Nanobody variants against a Rhizobiaceae BON domain protein

The target was a BON domain-containing protein from Rhizobiaceae, possibly one domain of a larger chain. The modelled site covered several strands, the neighbouring loops and one side of a helix, with hydrophobic residues lying among polar and charged ones.

Target sequence: MVFKHQHFHETSAEVEAEFPPGATLEGAVSDALASAGGVDASDVAVIARSSEVTLIGTVQLESEIARAEEVALNVAGVTTVRNELRFNRPM

Starting nanobody: EVQLVESGGGLVQAGGSLRLFCAASGFTVSDYNMAWLRQAPGKRREWVAMITFRGNIIYADSVKDRFTISRDNAKNTVSLQMNSLKPEDTAIYFCAALGPVDRPGGDYPNHWGQGTQVTVSS

Computed backbone of the complex, before any changes:
Amino acid sequence: MVFKHQHFHETSAEVEAEFPPGATLEGAVSDALASAGGVDASDVAVIARSSEVTLIGTVQLESEIARAEEVALNVAGVTTVRNELRFNRPM
Amino acid sequence: EVQLVESGGGLVQAGGSLRLFCAASGFTVSDYNMAWLRQAPGKRREWVAMITFRGNIIYADSVKDRFTISRDNAKNTVSLQMNSLKPEDTAIYFCAALGPVDRPGGDYPNHWGQGTQVTVSS
């Protein structure tokens, strides 16, 4: 697989109204989740409206729910995260 | 051209059932997380059900055990069976293709249908 993301733009927290070139807010959050450690986001979807981002889907561990929210909040342009994630219980 | 067309909405009495359909063209439904969302007048849009591209299914708590999402890969459609309908289920229902975050080699932007109205009378 050759889809390692470049994340040098993810540190531009002071530009709240602008998004990376060629990407939507949804794309920027998705890239951040895909490259972040501590969460398997393969079953996660991202919906953005204005500066509010909704995370829906499943993660593997309960701790990943909070981690995914933290990652999304660190993306430039995100002010609010609606966290609708569930974790897969081994039941 | 990517298109999602919802159908099957209408007026139904409380306690009744309705089945919504979403026909997709320009992409393969099994490559996306496919979802139903809804928006009632004056309310924010909320997700209802999702079937991930891997086949995992999740429901919002408000519809769990009453609604069933399914995917027909041969027809390239997604459907939502809605049972035990309540007046609070009244909304415009949208089909969405939500790009999975870790699919290689693709730009998977989200896509939305125009919506279909569901009205549940008491």
């Amino acid at each position: 697989m050759v889809f390692k993301h470049q994340h040098f733009h993810e540190t531009s927290a002071e530009v709240e109204a602008e998004f990376p070139p060629g990407a939507t807010l949804e794309g920027a959050v998705s890239d951040a989740l895909a490259s972040a450690g501590g969460v398997d986001a393969s079953d996660v979807a991202v919906i953005a409206r204005s500066s509010e981002v909704t995370l829906i889907g499943t993660v593997q561990l309960e701790s990943e729910i909070a981690r995914a929210e933290e990652v999304a909040l660190n993306v430039a342009g995100v002010t609010t995260v609606r966290n609708e994630l569930r974790f897969n219980r081994p039941m | 051209e990517v298109q999602l067309v919802e159908s099957g909405g209408g007026l139904v009495q409380a306690g009744g059932s309705l089945r919504l359909f979403c026909a997709a063209s320009g992409f393969t439904v099994s490559d996306y997380n496919m979802a139903w969302l809804r928006q009632a007048p004056g309310k924010r849009r909320e997700w209802v059900a999702m079937i991930t591209f891997r086949g995992n299914i999740i429901y919002a708590d408000s519809v769990k055990d009453r609604f069933t999402i399914s995917r027909d890969n041969a027809k390239n459609t997604v459907s939502l069976q809605m049972n035990s309908l309540k007046p609070e289920d009244t909304a415009i229902y949208f089909c969405a293709a939500l790009g999975p975050v870790d699919r290689p080699g693709g730009d998977y932007p989200n896509h939305w249908g125009q919506g279909t109205q569901v009205t549940v009378s008491s």

All structures and outcomes were computed, and none was confirmed by experiment. Numbering is sequential along each chain and follows no antibody scheme. Every edit was in the binder, and "the parent" means the best design at that point.

1. M50→F/N110→V changed a CDR2 methionine that rested against target I56 and a CDR3 asparagine that hydrogen-bonded to target E26 and the V46 backbone. The pair was expected to weaken the complex. No reliable placement emerged. Valine cannot make asparagine's side-chain hydrogen bonds, but this design did not separate the two edits.

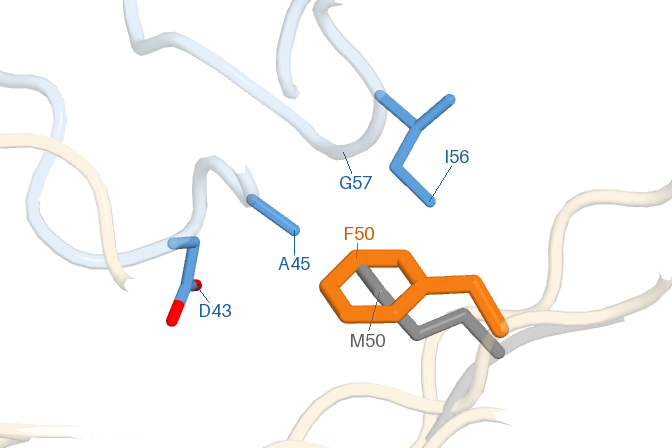
M50→F near target D43, A45, I56 and G57, with the old side chain gray, the new one orange and target residues blue. Only one of the repeated predictions is pictured each time, with dashes for its possible hydrogen bonds; the text follows the consensus of the predictions, so the two can differ.

2. N56→S/I58→M replaced CDR2 residues that respectively hydrogen-bonded to target D43 and lay against target G57 and T58. Together they had a roughly neutral influence on predicted binding, and the parent stayed. M58 kept the same neighbours, S56 only grazed D43, and binder T52 also lost its hydrogen bond to D43. Those bonds were apparently dispensable here, or their loss was offset.

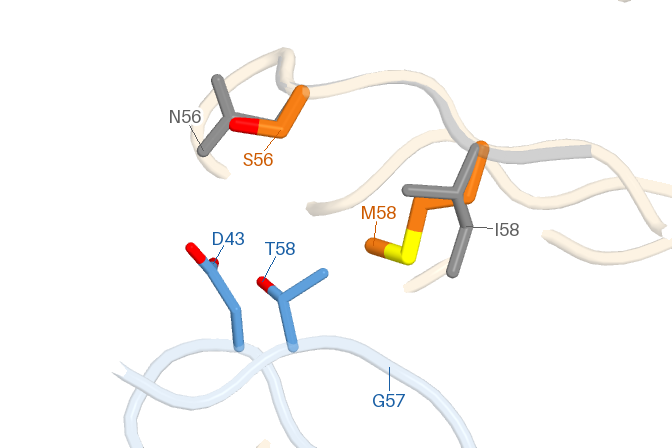
N56→S/I58→M with target D43, G57 and T58.

3. N33→L altered a CDR1 residue in faint contact with target V44 and A45. Relative to the parent, it was predicted to bind better, and it was carried forward. Leucine settled against A45, a nonpolar spot that probably suited it better than an amide. Hydrogen bonds appeared from binder W47 to target E84, and from the backbones of binder R45 and F53 to target R82 and D43, respectively. W47 also left target I56.

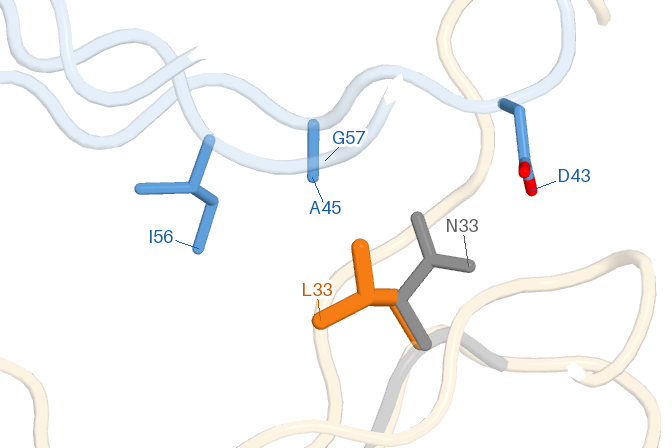
N33→L with target D43, A45, I56 and G57.

4. D102→G removed a CDR3 side chain that sat against target S42. Built from the L33 parent, this design was the stronger predicted binder and became the next parent. The glycine backbone hydrogen-bonded to target S30, binder V101 reached target L33, and binder N56 bonded to target T58. Glycine's flexibility may have helped the loop fit the helix, outweighing losses that included the salt bridge from binder D61 to target R86 and a backbone hydrogen bond from V101 to target V44.

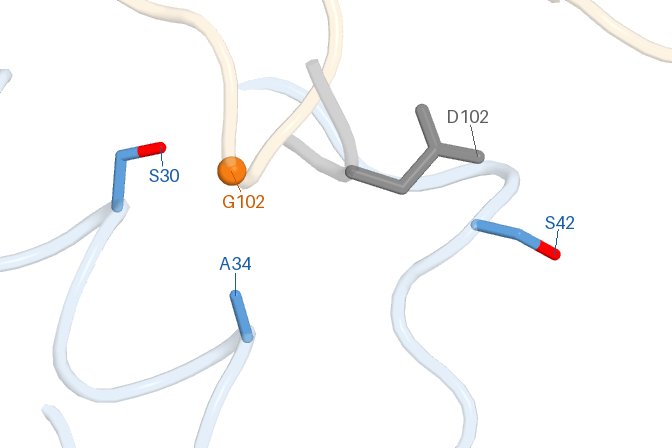
D102→G with target S30, A34 and S42.

5. F53→R replaced a CDR2 residue that covered target D43 and A45 and hydrogen-bonded to D43 through its backbone. Benchmarked against the parent, it ranked far lower for computed binding. Arginine hardly reached D43 despite its complementary charge, suggesting that the ring's packing mattered more here.

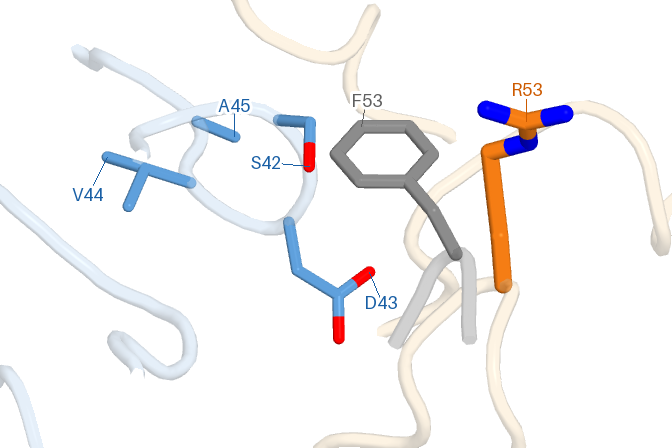
F53→R with target S42, D43, V44 and A45.

6. T52→R changed a CDR2 threonine tucked against target D43 and hydrogen-bonded to it. The edit was expected to weaken the complex greatly. Arginine did form a salt bridge with D43, but the binder shifted, its F53 lost hold of D43, and its W47 lost the bond to target E84. The long side chain probably could not fit without disturbing its neighbours.

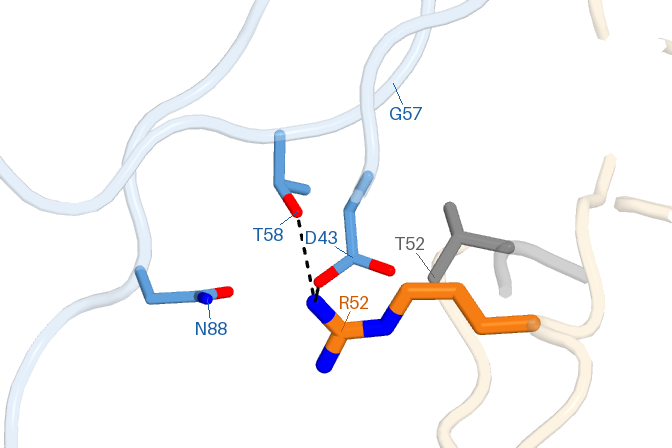
T52→R with target D43, G57, T58 and N88.

7. N56→Y/I58→L replaced an asparagine that by now hydrogen-bonded to target D43 and T58, and an isoleucine that lay against target R86. These CDR2 edits favored binding in the prediction and joined L33 and G102 in the parent. Tyrosine contacted target N88 and hydrogen-bonded to it, while leucine stayed on R86. Tyrosine's longer reach was a plausible reason, although neither edit was tested alone.

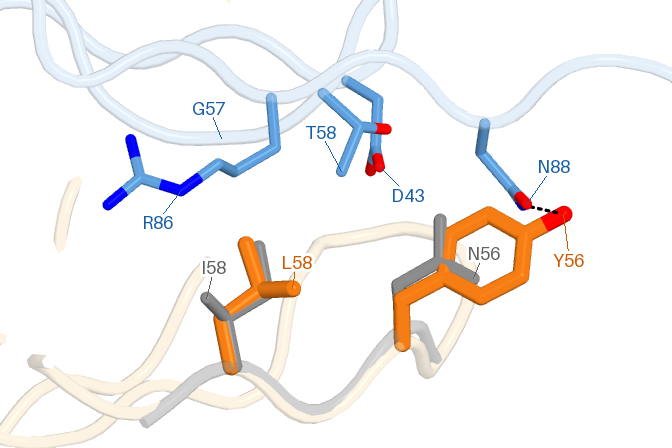
N56→Y/I58→L with target D43, G57, T58, R86 and N88.

8. P104→R changed a CDR3 proline with no consistent target contact. Relative to the parent, it was predicted to bind worse. Arginine made a salt bridge with target E26, while binder L58 came away from target R86. Proline may have been supporting the loop's shape, a role that the new charge pair could not replace.

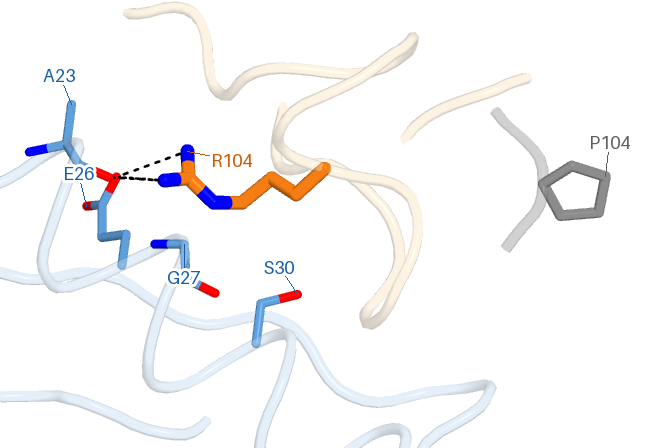
P104→R with target A23, E26, G27 and S30.

9. R54→L removed a CDR2 arginine that formed a salt bridge with target D40, hydrogen-bonded to target S42, and held target D43 through packing and a backbone hydrogen bond. This design was modelled as a much weaker binder than its parent, and its position on the target was uncertain. Leucine offered neither charge nor side-chain hydrogen bonds, which likely made it a poor partner for this acidic loop.

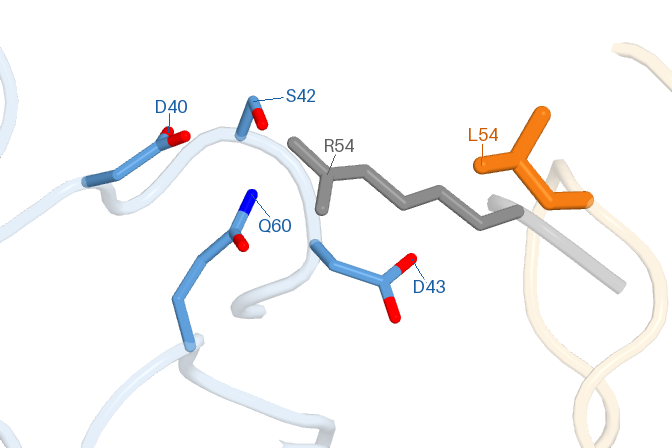
R54→L with target D40, S42, D43 and Q60.

10. G99→P changed a CDR3 glycine that only brushed target V44 and A45. Against the parent, it ranked far lower for predicted binding. Proline touched the same residues just as lightly, and binder V101 regained its backbone bond to V44, so the contacts did not explain the drop. The loop may have needed glycine's small size or backbone freedom.

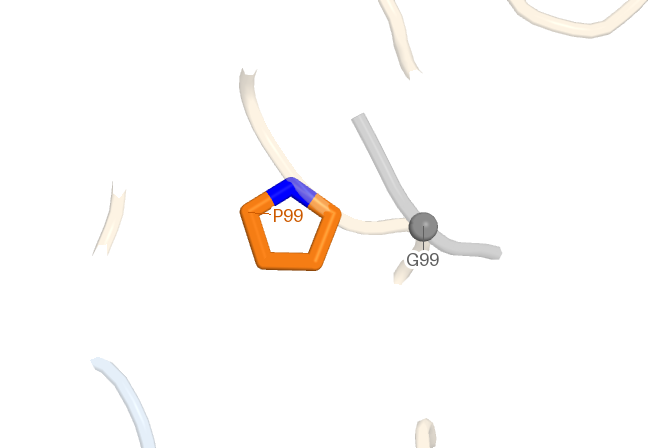
Close-up of G99→P in the binder.

11. R54→S/Y56→F edited the arginine engaging target D40, S42 and D43, along with the tyrosine bonded to target N88. The pair was expected to weaken the complex severely, and no dependable binding geometry was found. Serine lacks the charge for D40, and phenylalanine lacks the hydroxyl for N88. Judging by design 9, losing arginine could have been enough, so the hydroxyl's value remained unknown.

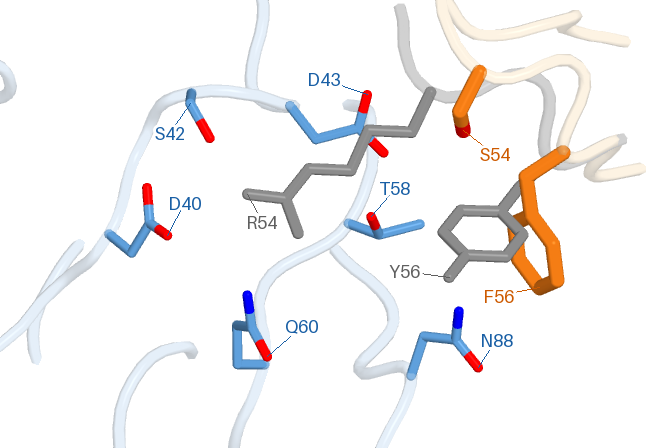
R54→S/Y56→F with target D40, S42, D43, T58, Q60 and N88.

12. G99→I put a branched side chain on the glycine that skimmed target V44 and A45. This edit strongly disfavored modelled binding, and the binder could not be placed with confidence. As with proline, crowding or a restricted backbone was a plausible cause.

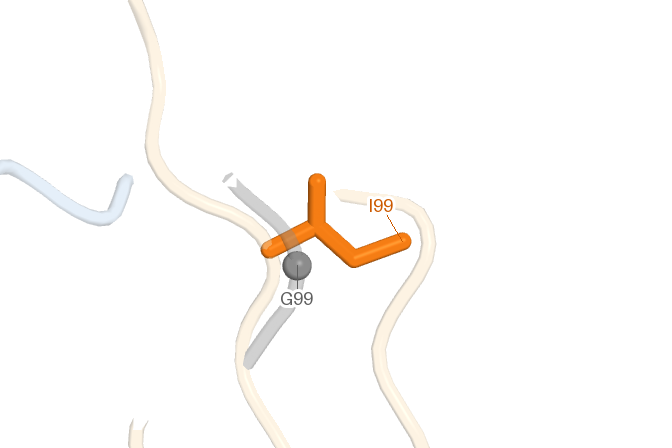
Close-up of G99→I in the binder.

13. L33→V/F53→K changed a leucine that now lightly touched target D43, A45, I56 and G57, and the phenylalanine lying over D43 and A45. Relative to the parent, the design was predicted to bind far worse. Valine met A45, and lysine kept the backbone bond to D43 but lost the ring's packing. Binder W47 also lost its bond to target E84. The resemblance to design 5 pointed toward the missing ring, though valine could have contributed.

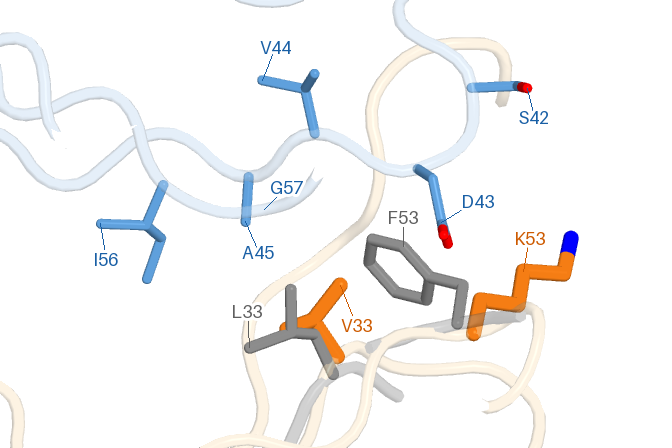
L33→V/F53→K with target S42, D43, V44, A45, I56 and G57.

14. M50→F, this time alone, replaced the methionine against target I56. The resulting design was a weaker predicted binder than its parent. Phenylalanine touched both I56 and target G57, so lost contact was not the explanation. A flexible chain may have fitted this space better than a rigid ring.

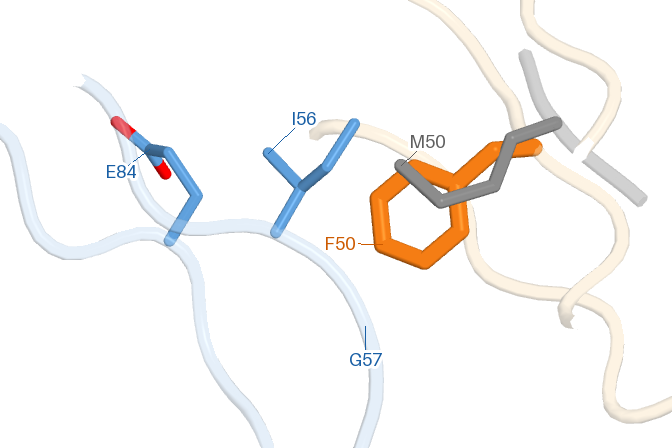
M50→F with target I56, G57 and E84.

15. G99→L again replaced the glycine in marginal contact with target V44 and A45. Benchmarked against the parent, it ranked far lower for computed binding. Leucine gained no real grip on either residue, and binder F53 lost its contact with A45. Alongside proline and isoleucine, this suggested that the position needed glycine's compactness or flexibility.

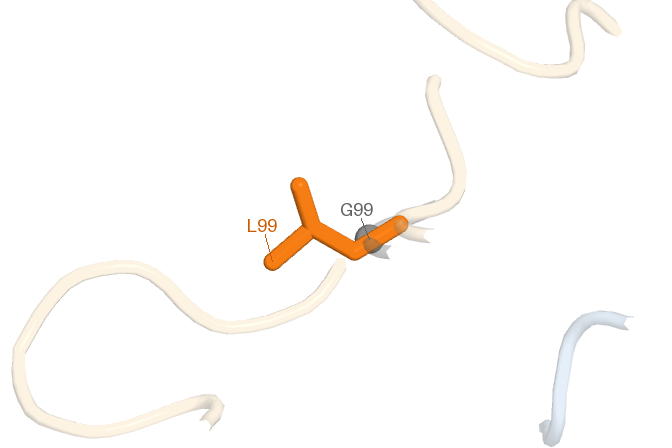
Close-up of G99→L in the binder.

16. T52→N exchanged the threonine that touched and hydrogen-bonded to target D43 for another polar residue. It was expected to weaken the complex greatly, and it gave no trustworthy placement. Since arginine also fared badly, while design 2 lost the hydrogen bond at little apparent cost, threonine's compact, branched shape probably mattered more than that bond alone.

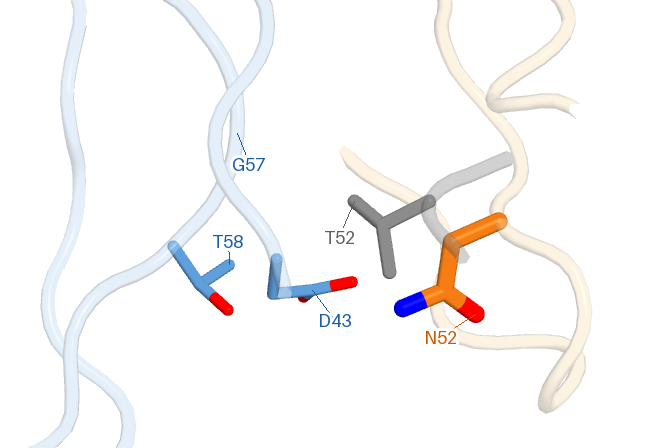
T52→N with target D43, G57 and T58.

The best overall was design 7, which carried N33→L/N56→Y/I58→L/D102→G and ranked far above the start for predicted binding, with a confidently modelled interface.

Final nanobody: EVQLVESGGGLVQAGGSLRLFCAASGFTVSDYLMAWLRQAPGKRREWVAMITFRGYILYADSVKDRFTISRDNAKNTVSLQMNSLKPEDTAIYFCAALGPVGRPGGDYPNHWGQGTQVTVSS

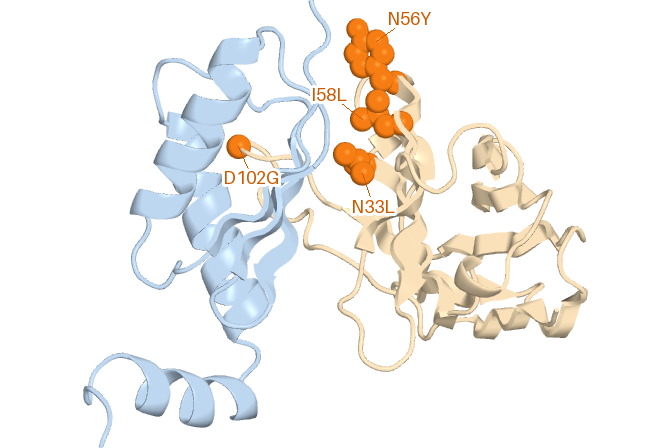
The whole final complex, with the target pale blue, the binder pale orange and side chains that differ from the start as orange spheres.

For this target, the predictions favored a CDR2 fitted closely around target D43: a compact threonine at binder 52, an aromatic ring at 53, and an arginine at 54 reaching target D40. They also favored flexible M50 against target I56, nonpolar leucine at binder 33, and the Y56/L58 pair against target N88 and R86.

In CDR3, they favored glycine at 99 and 102. Binder L98 covered hydrophobic target strand residues, helped by framework W112, while V101 lay against the target helix and N110 hydrogen-bonded to target E26 and V46. None of those four was edited alone. The predictions argued against bulk or proline at binder 99, a ring at 50, and removing the charge at 54. They also disfavored adding arginine merely because an acidic residue was near: at binder 52 and 104, the salt bridge formed and the design still ranked lower.